Q: The target is a mannose-binding lectin from Mycobacteriales, possibly just one domain of it: MGDTLTEGQKLEKGGSLTSNNGAYTLTLQDDGNLVLEARGQAVWSTSTNGQDVVRAEVQTDGNFVLYTSEKPVWHTDTKGKKDVKLVLQDDRNLVLYAADGPAWSSKTETSEPPPPAPEAAAPEPEVAPAAVEEPAPPAGT

The starting binder is a nanobody, numbered sequentially along its chain: DVQLVESGGGLVQPGGSLRLSCAASESSFFSYPTAWYRQGPGEQRELVAVIFGTDVTTYADSVKGRFTISRDNAKNMVYLLMSNLRPEDTAVYYCNRFGGGPWGQGTQVTVSS

A model of the two together, with the target as the first chain:
């Protein structure tokens, strides 16, 4: 699913976005909550747990809305905005952008560096061994 | 303060290609959607292209199909590949977060026969 939803796209139960740096996730949980986590620790949610939310949709009318099977239960209140995109950013913020700029934000940005990815250690290059210069060839036969 | 360094501009003939590069003094600058803008002589600065997240992009109608914005996360760089250049593409090109912010010096692109 990546880090961005565009118009007409949605998260269904268990669906998630992951930030480009891999540190943050936005998940529509089976309990109906939409939760932003930093490496598994919750930092923001829609507080819709306990409701049967079946989808969270970026609508072509500019709104981002959580629905049960029967009704909407949460929204960004951005109807009328054009060309909207919901972005989970590498600064931990969740932002709905319209054509004219940001239209809504979770206000969860941080200036702290993201936690290192599990693969943060740089692998040694396998193509060029480090010790390519030998002092002298042995005396030959 | 964050400093932005645009590079890769130059003088090219119509139909030519250039790749512009955008570097920021702090990698956190690219945590936002990043855009390229341009300003021709005596004109207002205009939006050219935006990259949202990893690979969601938008373009001004005047450059769609000719320009490509991309991001290299390992290098913390954003690029604008310009192809099939026309004299009306002549401008100083700037990168910034989408919505604006501190501006760098830009990089001059001149398309001239």
């Amino acid at each position: 699913m990546g880090d961005t939803l565009t118009e007409g796209q949605k998260l269904e139960k268990g669906g998630s976005l992951t930030s480009n740096n891999g540190a943050y996730t936005l998940t529509l949980q089976d309990d109906g909550n939409l939760v932003l986590e930093a490496r598994g620790q919750a930092v923001w949610s829609t507080s819709t747990n306990g409701q049967d939310v079946v989808r969270a949709e970026v609508q072509t009318d500019g709104n981002f809305v959580l629905y049960t099977s029967e009704k909407p239960v949460w929204h960004t209140d951005t109807k009328g905005k054009k060309d909207v995109k919901l972005v989970l950013q590498d600064d931990r913020n969740l932002v709905l952008y319209a054509a004219d700029g940001p239209a809504w934000s979770s206000k969860t940005e941080t200036s702290e560096p993201p936690p290192p990815a599990p693969e943060a250690a740089a692998p040694e290059p396998e193509v060029a061994p480090a010790a390519v210069e030998e002092p002298a060839p042995p005396a030959g036969t | 303060d964050v400093q932005l360094v645009e590079s890769g501009g130059g003088l090219v003939q119509p139909g030519g290609s250039l790749r512009l590069s955008c570097a920021a003094s702090e990698s956190s600058f690219f945590s936002y959607p990043t855009a390229w803008y341009r300003q021709g002589p005596g004109e207002q600065r205009e939006l050219v292209a935006v990259i949202f997240g990893t690979d969601v992009t938008t373009y001004a109608d005047s450059v769609k199909g000719r320009f490509t914005i991309s991001r290299d996360n390992a290098k913390n760089m954003v690029y604008l590949l310009m192809s099939n250049l026309r004299p009306e593409d002549t401008a100083v090109y700037y990168c910034n977060r989408f919505g604006g912010g501190p501006w760098g010096q830009g990089t001059q692109v001149t398309v001239s026969s």

A: Every structure and binding effect described here, however believable, is computed rather than measured.

Q: The first candidate carries G99F, in the binder's CDR3. How does it fare?

A: It underperforms the starting design in silico. Gly99 makes no lasting contact with the target, and with phenylalanine there the nanobody cannot be placed reliably. The loop may need glycine's flexibility or lack room for a ring.

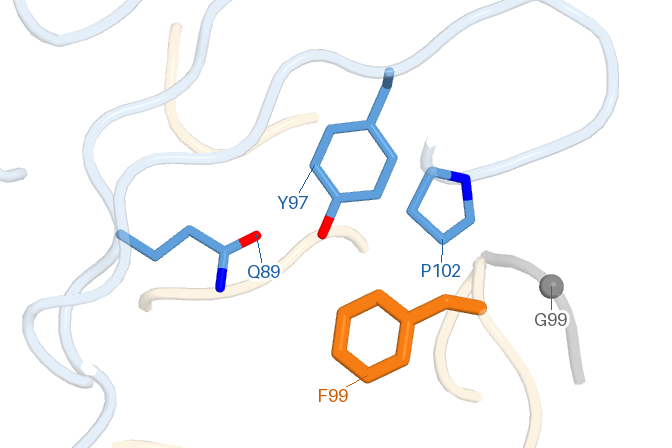
G99F is overlaid on the earlier pose near target Gln89, Tyr97 and Pro102, with the old side chain gray, the new one orange and target residues blue. Each close-up shows one of several predicted models, with close polar atoms joined by dashes; the text counts only contacts that most of the models share.

Q: What does P33E do in CDR1?

A: Predicted binding is weaker. The binder's Pro33 rests against the target's Tyr97, whereas the glutamate version has no dependable binding position. A flexible, charged side chain is probably a poor substitute for a compact nonpolar ring beside an aromatic surface.

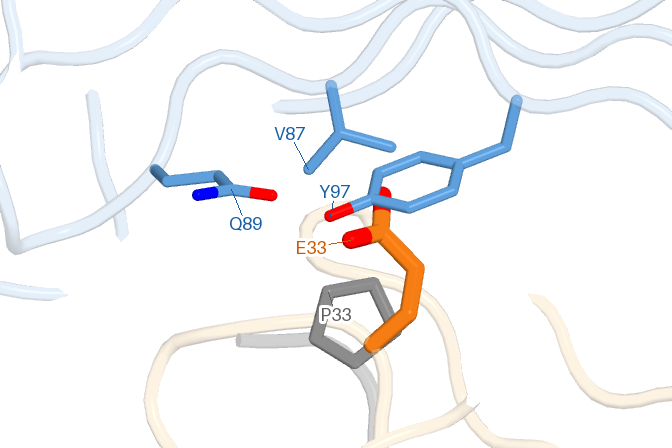
P33E is overlaid on the earlier pose, with target Val87, Gln89 and Tyr97.

Q: And G53A/F98I, in CDR2 and CDR3?

A: Computed binding goes down, and the arrangement of the complex becomes uncertain. Gly53 only grazes the target's Asp3, Thr4 and Val87, while Phe98 lies against its Tyr97 and Gly101. An added methyl could crowd the first site, and isoleucine removes the aromatic ring from the second, but their effects cannot be separated.

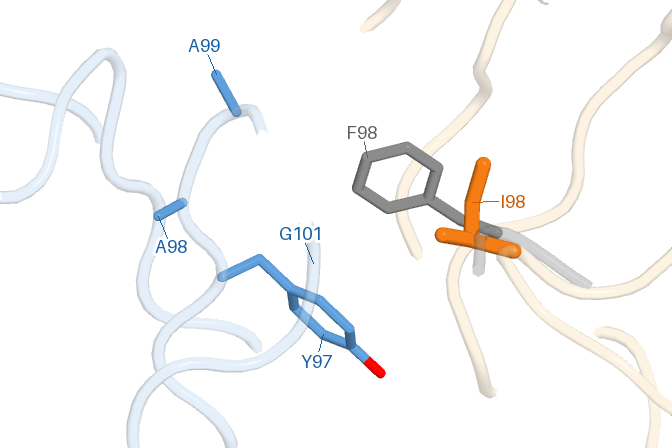
F98I is overlaid on the earlier pose, with target Tyr97, Ala98, Ala99 and Gly101.

Q: What about F98L on its own?

A: The modelled interaction gets weaker, and no trustworthy pose replaces the original. Leucine is hydrophobic too, but it lacks the flat face that Phe98 offers the target's Tyr97 and Gly101. That suggests shape matters here as well as oiliness.

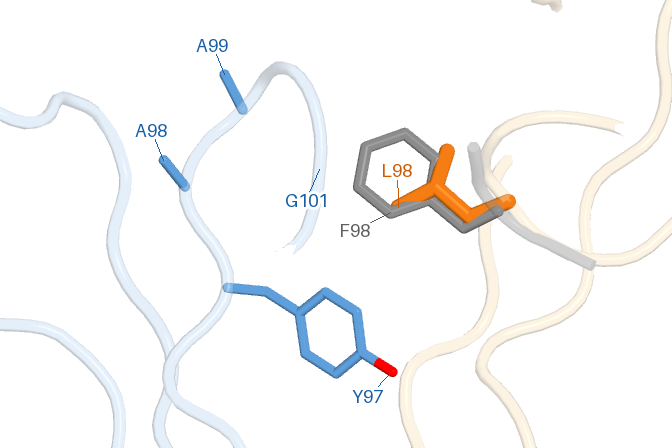
F98L is shown with target Tyr97, Ala98, Ala99 and Gly101.

Q: How does V56S, in CDR2, compare?

A: It underperforms in silico. Val56 sits against the target's Thr4, Thr6 and Lys85, all of which have nonpolar carbons to offer. Serine is smaller and polar, so it likely covers them less well, and its candidate finds no settled position.

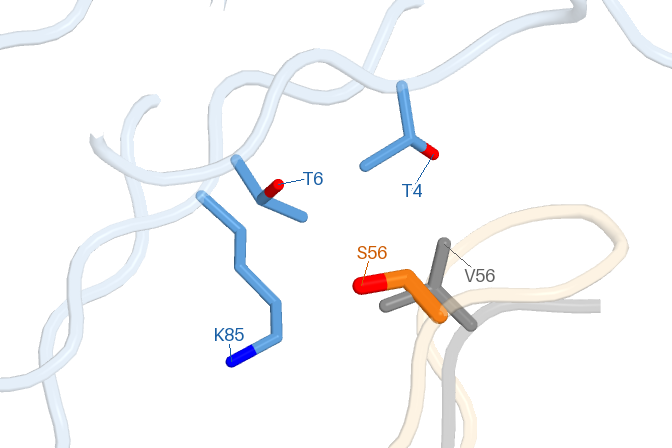
V56S is shown with target Thr4, Thr6 and Lys85.

Q: What happens with S31T/F52I, in CDR1 and CDR2?

A: Predicted binding is weaker, with the docking left in doubt. Ser31 lies against the target's Asp90 and Asp91, and Phe52 spans its Lys85, Val87 and Tyr97. Threonine adds bulk and isoleucine gives up a broad ring; either could be responsible.

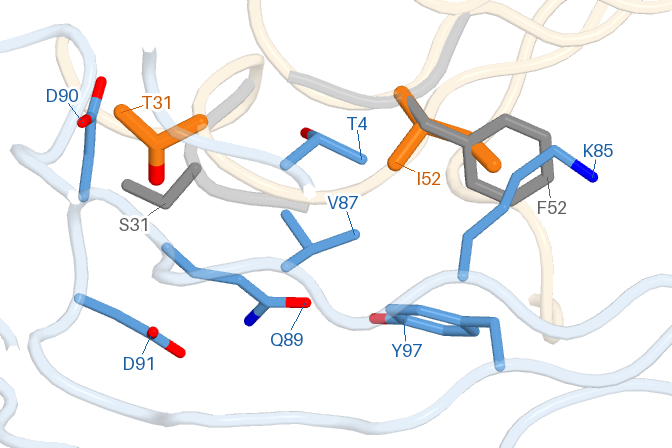
S31T/F52I is overlaid on the earlier pose, with target Thr4, Lys85, Val87, Gln89, Asp90, Asp91 and Tyr97.

Q: What is the effect of F98Y?

A: Computed binding goes down. Tyrosine retains the ring that Phe98 sets against the target's Tyr97 and Gly101, adding only a hydroxyl, yet no reliable complex emerges. The contacts do not say why.

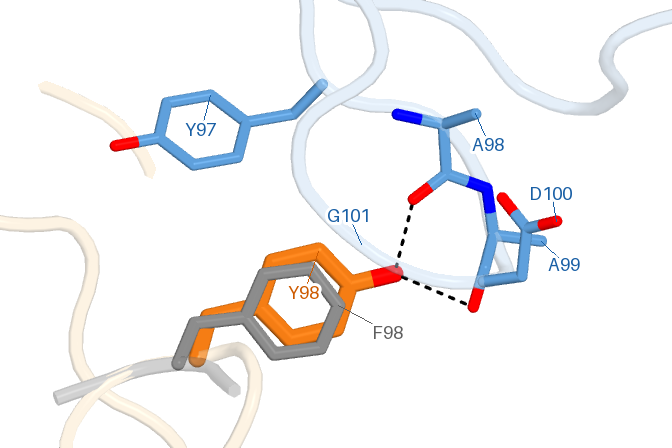
F98Y is shown with target Tyr97, Ala98, Ala99, Asp100 and Gly101.

Q: And F52L alone?

A: The modelled interaction gets weaker, and the binder's placement is unresolved. Leucine may be too small to cover the patch that Phe52 occupies on the target's Lys85, Val87 and Tyr97.

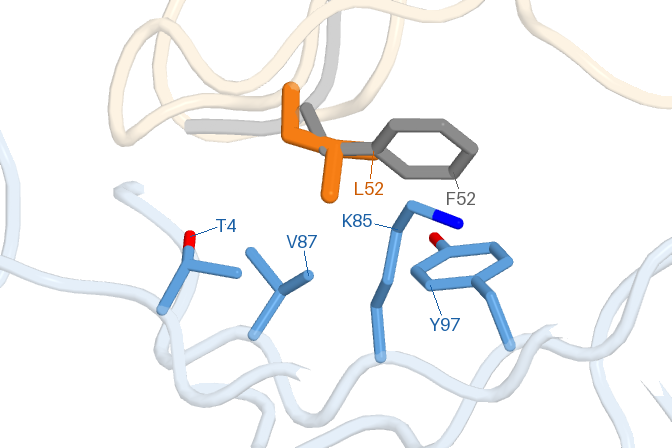
F52L is overlaid on the earlier pose, with target Thr4, Lys85, Val87 and Tyr97.

Q: How does P33W do?

A: This candidate underperforms in silico. Tryptophan could in principle stack on the target's Tyr97, where Pro33 rests, but no convincing pose results. Since glutamate also falls short, the site may depend on proline's small size or rigid backbone.

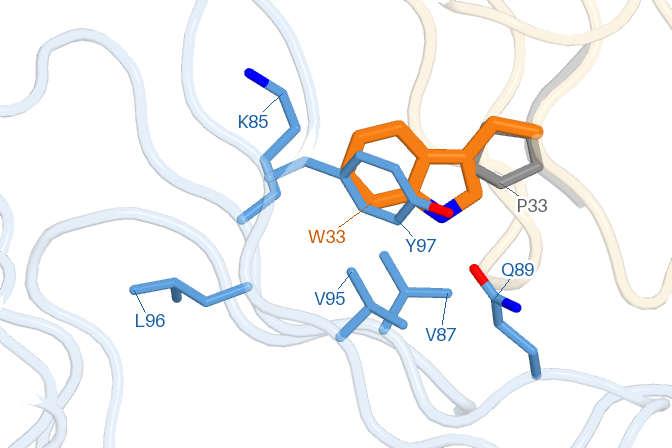
P33W is overlaid on the earlier pose, with target Lys85, Val87, Gln89, Val95, Leu96 and Tyr97.

Q: What about Y32R, in CDR1?

A: Predicted binding is stronger, so this replaces the starting sequence as the best design so far. Tyr32 only brushes the target's Gln89, Asp91 and Tyr97, whereas Arg32 settles against Gln89. The binder's Pro33 now meets Gln89 too, and its Ser31 gains a backbone-to-backbone hydrogen bond with the target's Asp90. A long, positive side chain plausibly suits this acidic neighbourhood and helps seat the loop.

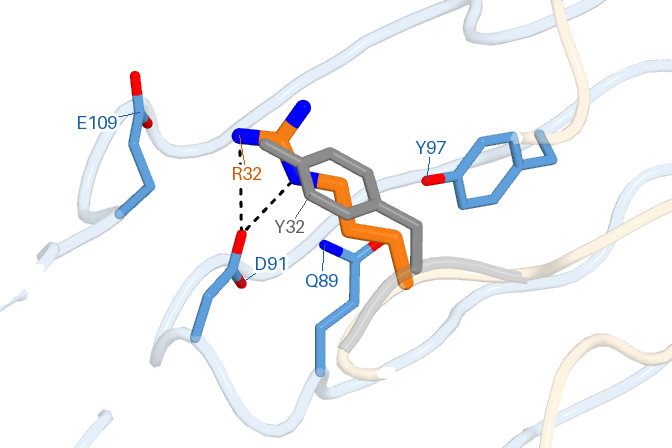
Y32R is shown with target Gln89, Asp91, Tyr97 and Glu109.

Q: With Arg32 in place, what does F52L do?

A: Computed binding falls sharply against the best design so far. Phe52 still covers the target's Lys85, Val87 and Tyr97, and substituting leucine again leaves the pose uncertain. The new CDR1 contacts apparently cannot compensate for losing the ring.

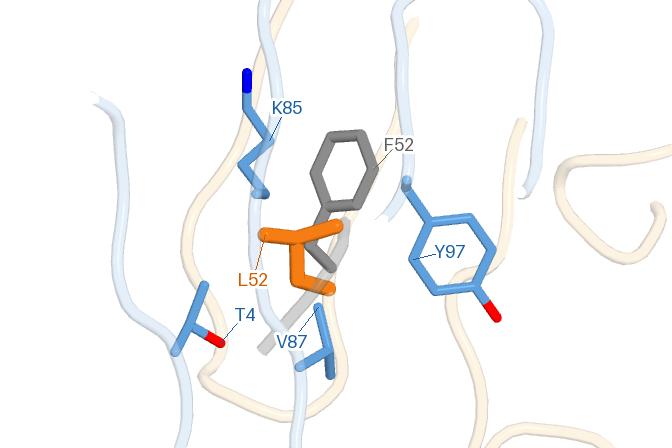
F52L is overlaid on the earlier pose, with target Thr4, Lys85, Val87 and Tyr97.

Q: And F52W/T58S, both in CDR2, on the Arg32 design?

A: The pair outperforms it in silico, and both mutations are carried forward. Trp52 keeps contact with the target's Lys85 and Tyr97 but not Val87, and Ser58 skims Lys85 much as Thr58 does. The binder's Val56 also loses the target's Thr6 and Lys85, so the contacts do not explain the gain. A broader ring might lie better against lysine and tyrosine, but neither mutation can be credited separately.

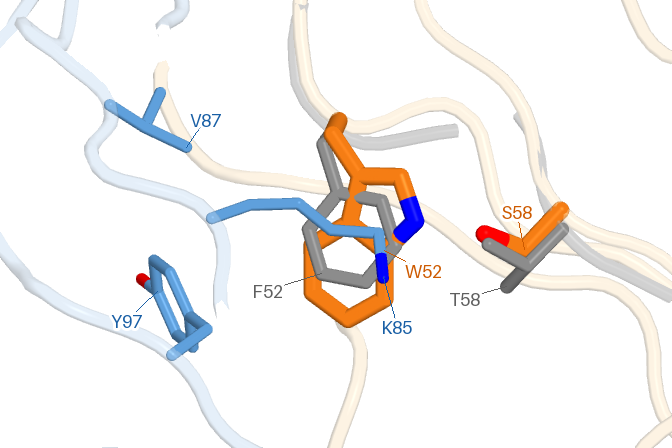
F52W/T58S is shown with target Lys85, Val87 and Tyr97.

Q: What does T54R do in the same loop?

A: The modelled interaction gets stronger, and Arg54 joins the best design so far. Thr54 hydrogen-bonds to the target's Asp3 and Asn20. Arginine preserves the backbone bond to Asp3 and gives up the others, instead lying against Asn20 and hydrogen-bonding to the backbone of the target's Met1. Its reach may be what helps, perhaps along with positive charge near Asp3, though no salt bridge appears.

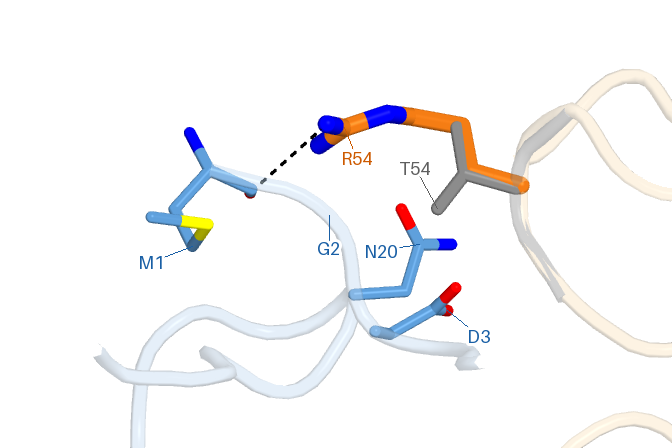
T54R is shown with target Met1, Gly2, Asp3 and Asn20.

Q: How does F98Y fare in this background?

A: Predicted binding is much weaker, so Phe98 stays. Tyr98 holds on to the target's Tyr97, loses Gly101 and hydrogen-bonds to the backbone of Ala98 and Ala99. These contacts do not account for the drop, and they show that added hydrogen bonds need not improve a design.

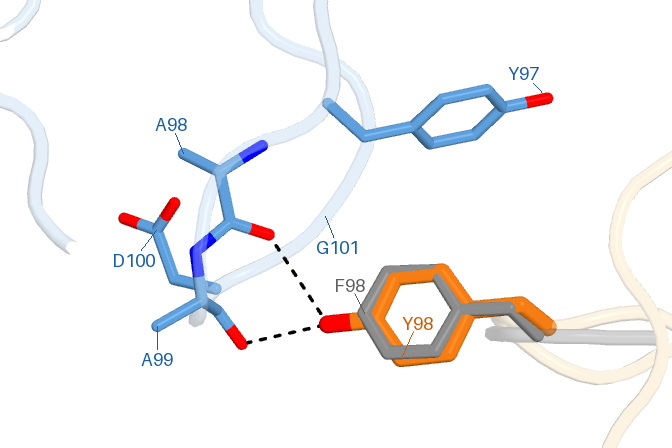
F98Y is shown with target Tyr97, Ala98, Ala99, Asp100 and Gly101.

Q: What about G53S, in CDR2?

A: It underperforms the best design so far by a wide margin in silico. Gly53 lightly touches the target's Asp3 and Thr4, and with serine the binder has no reliable placement. This turn may lack room for a side chain or need a backbone shape that favors glycine, which would also fit the earlier candidate containing G53A.

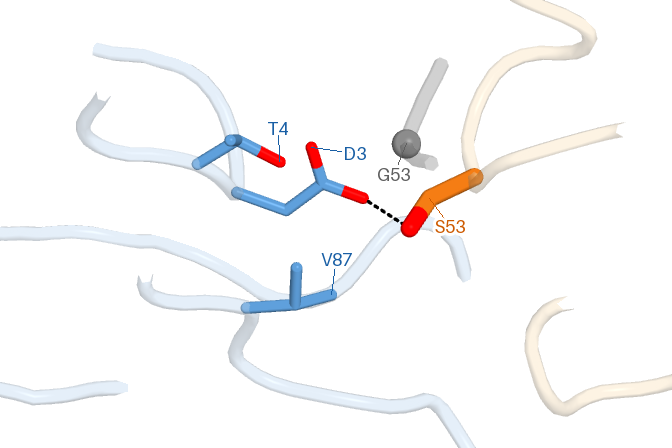
G53S is overlaid in close-up with target Asp3, Thr4 and Val87.

Q: And T34L/F98Y, in CDR1 and CDR3?

A: Computed binding goes up, and both mutations are kept. Neither Thr34 nor Leu34 makes steady contact with the target. Tyr98 again stays against the target's Tyr97 and trades Gly101 for backbone hydrogen bonds to Ala98 and Ala99, while the binder's Trp52 gains contact with Val87.

Because F98Y alone does much worse on the same background, Leu34 makes the difference between those two candidates, perhaps by adjusting how the loops are supported from within. T34L is never tried alone, so its value without Tyr98 is unknown.

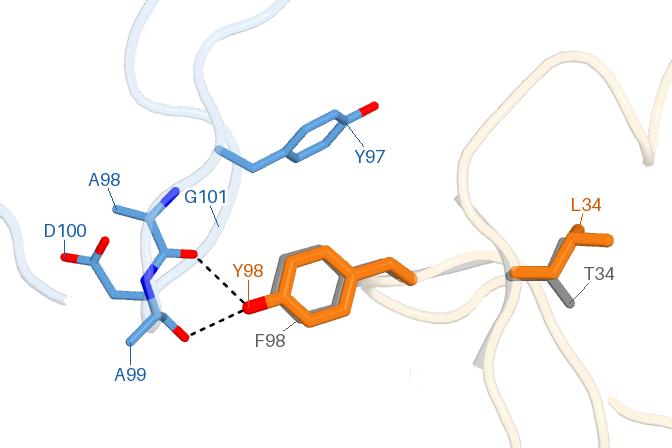
T34L/F98Y is shown with target Tyr97, Ala98, Ala99, Asp100 and Gly101.

Q: Which design is best overall?

A: The one carrying Y32R/T34L/F52W/T54R/T58S/F98Y, which far outperforms the start in silico and has a confidently predicted interface: DVQLVESGGGLVQPGGSLRLSCAASESSFFSRPLAWYRQGPGEQRELVAVIWGRDVTSYADSVKGRFTISRDNAKNMVYLLMSNLRPEDTAVYYCNRYGGGPWGQGTQVTVSS

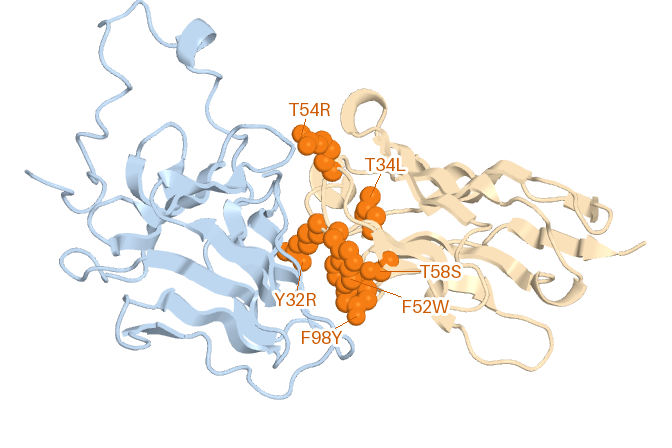
The whole final complex shows the target in pale blue and the binder in pale orange, with side chains that differ from the start as orange spheres.

Q: What does this target want from a binder?

A: The predictions favor ring-shaped side chains around the target's Tyr97. Binder position 52 suits a large aromatic that also covers Lys85 and Val87, and position 33 suits proline, which also meets Gln89. Position 98 suits phenylalanine, or tyrosine bonding to the backbone of the target's Ala98 and Ala99 when the binder also has Leu34.

Around that centre, they favor polar contacts with the target's acidic loops. In the final model, the binder's Arg32 lies against Gln89 and forms a salt bridge with Asp91, while its Ser31 backbone and framework Asn73 hydrogen-bond to Asp90. The binder's Arg54 bonds through its backbone to Asp3 and rests on Asn20, and its Val56 supplies a nonpolar contact with Thr4.

The predictions argue against aliphatic replacements at binder positions 52 and 98, Tyr98 without Leu34, glutamate or tryptophan at 33, and serine at 56. They also favor keeping the glycines at 53 and 99, which seem to matter despite making little direct contact.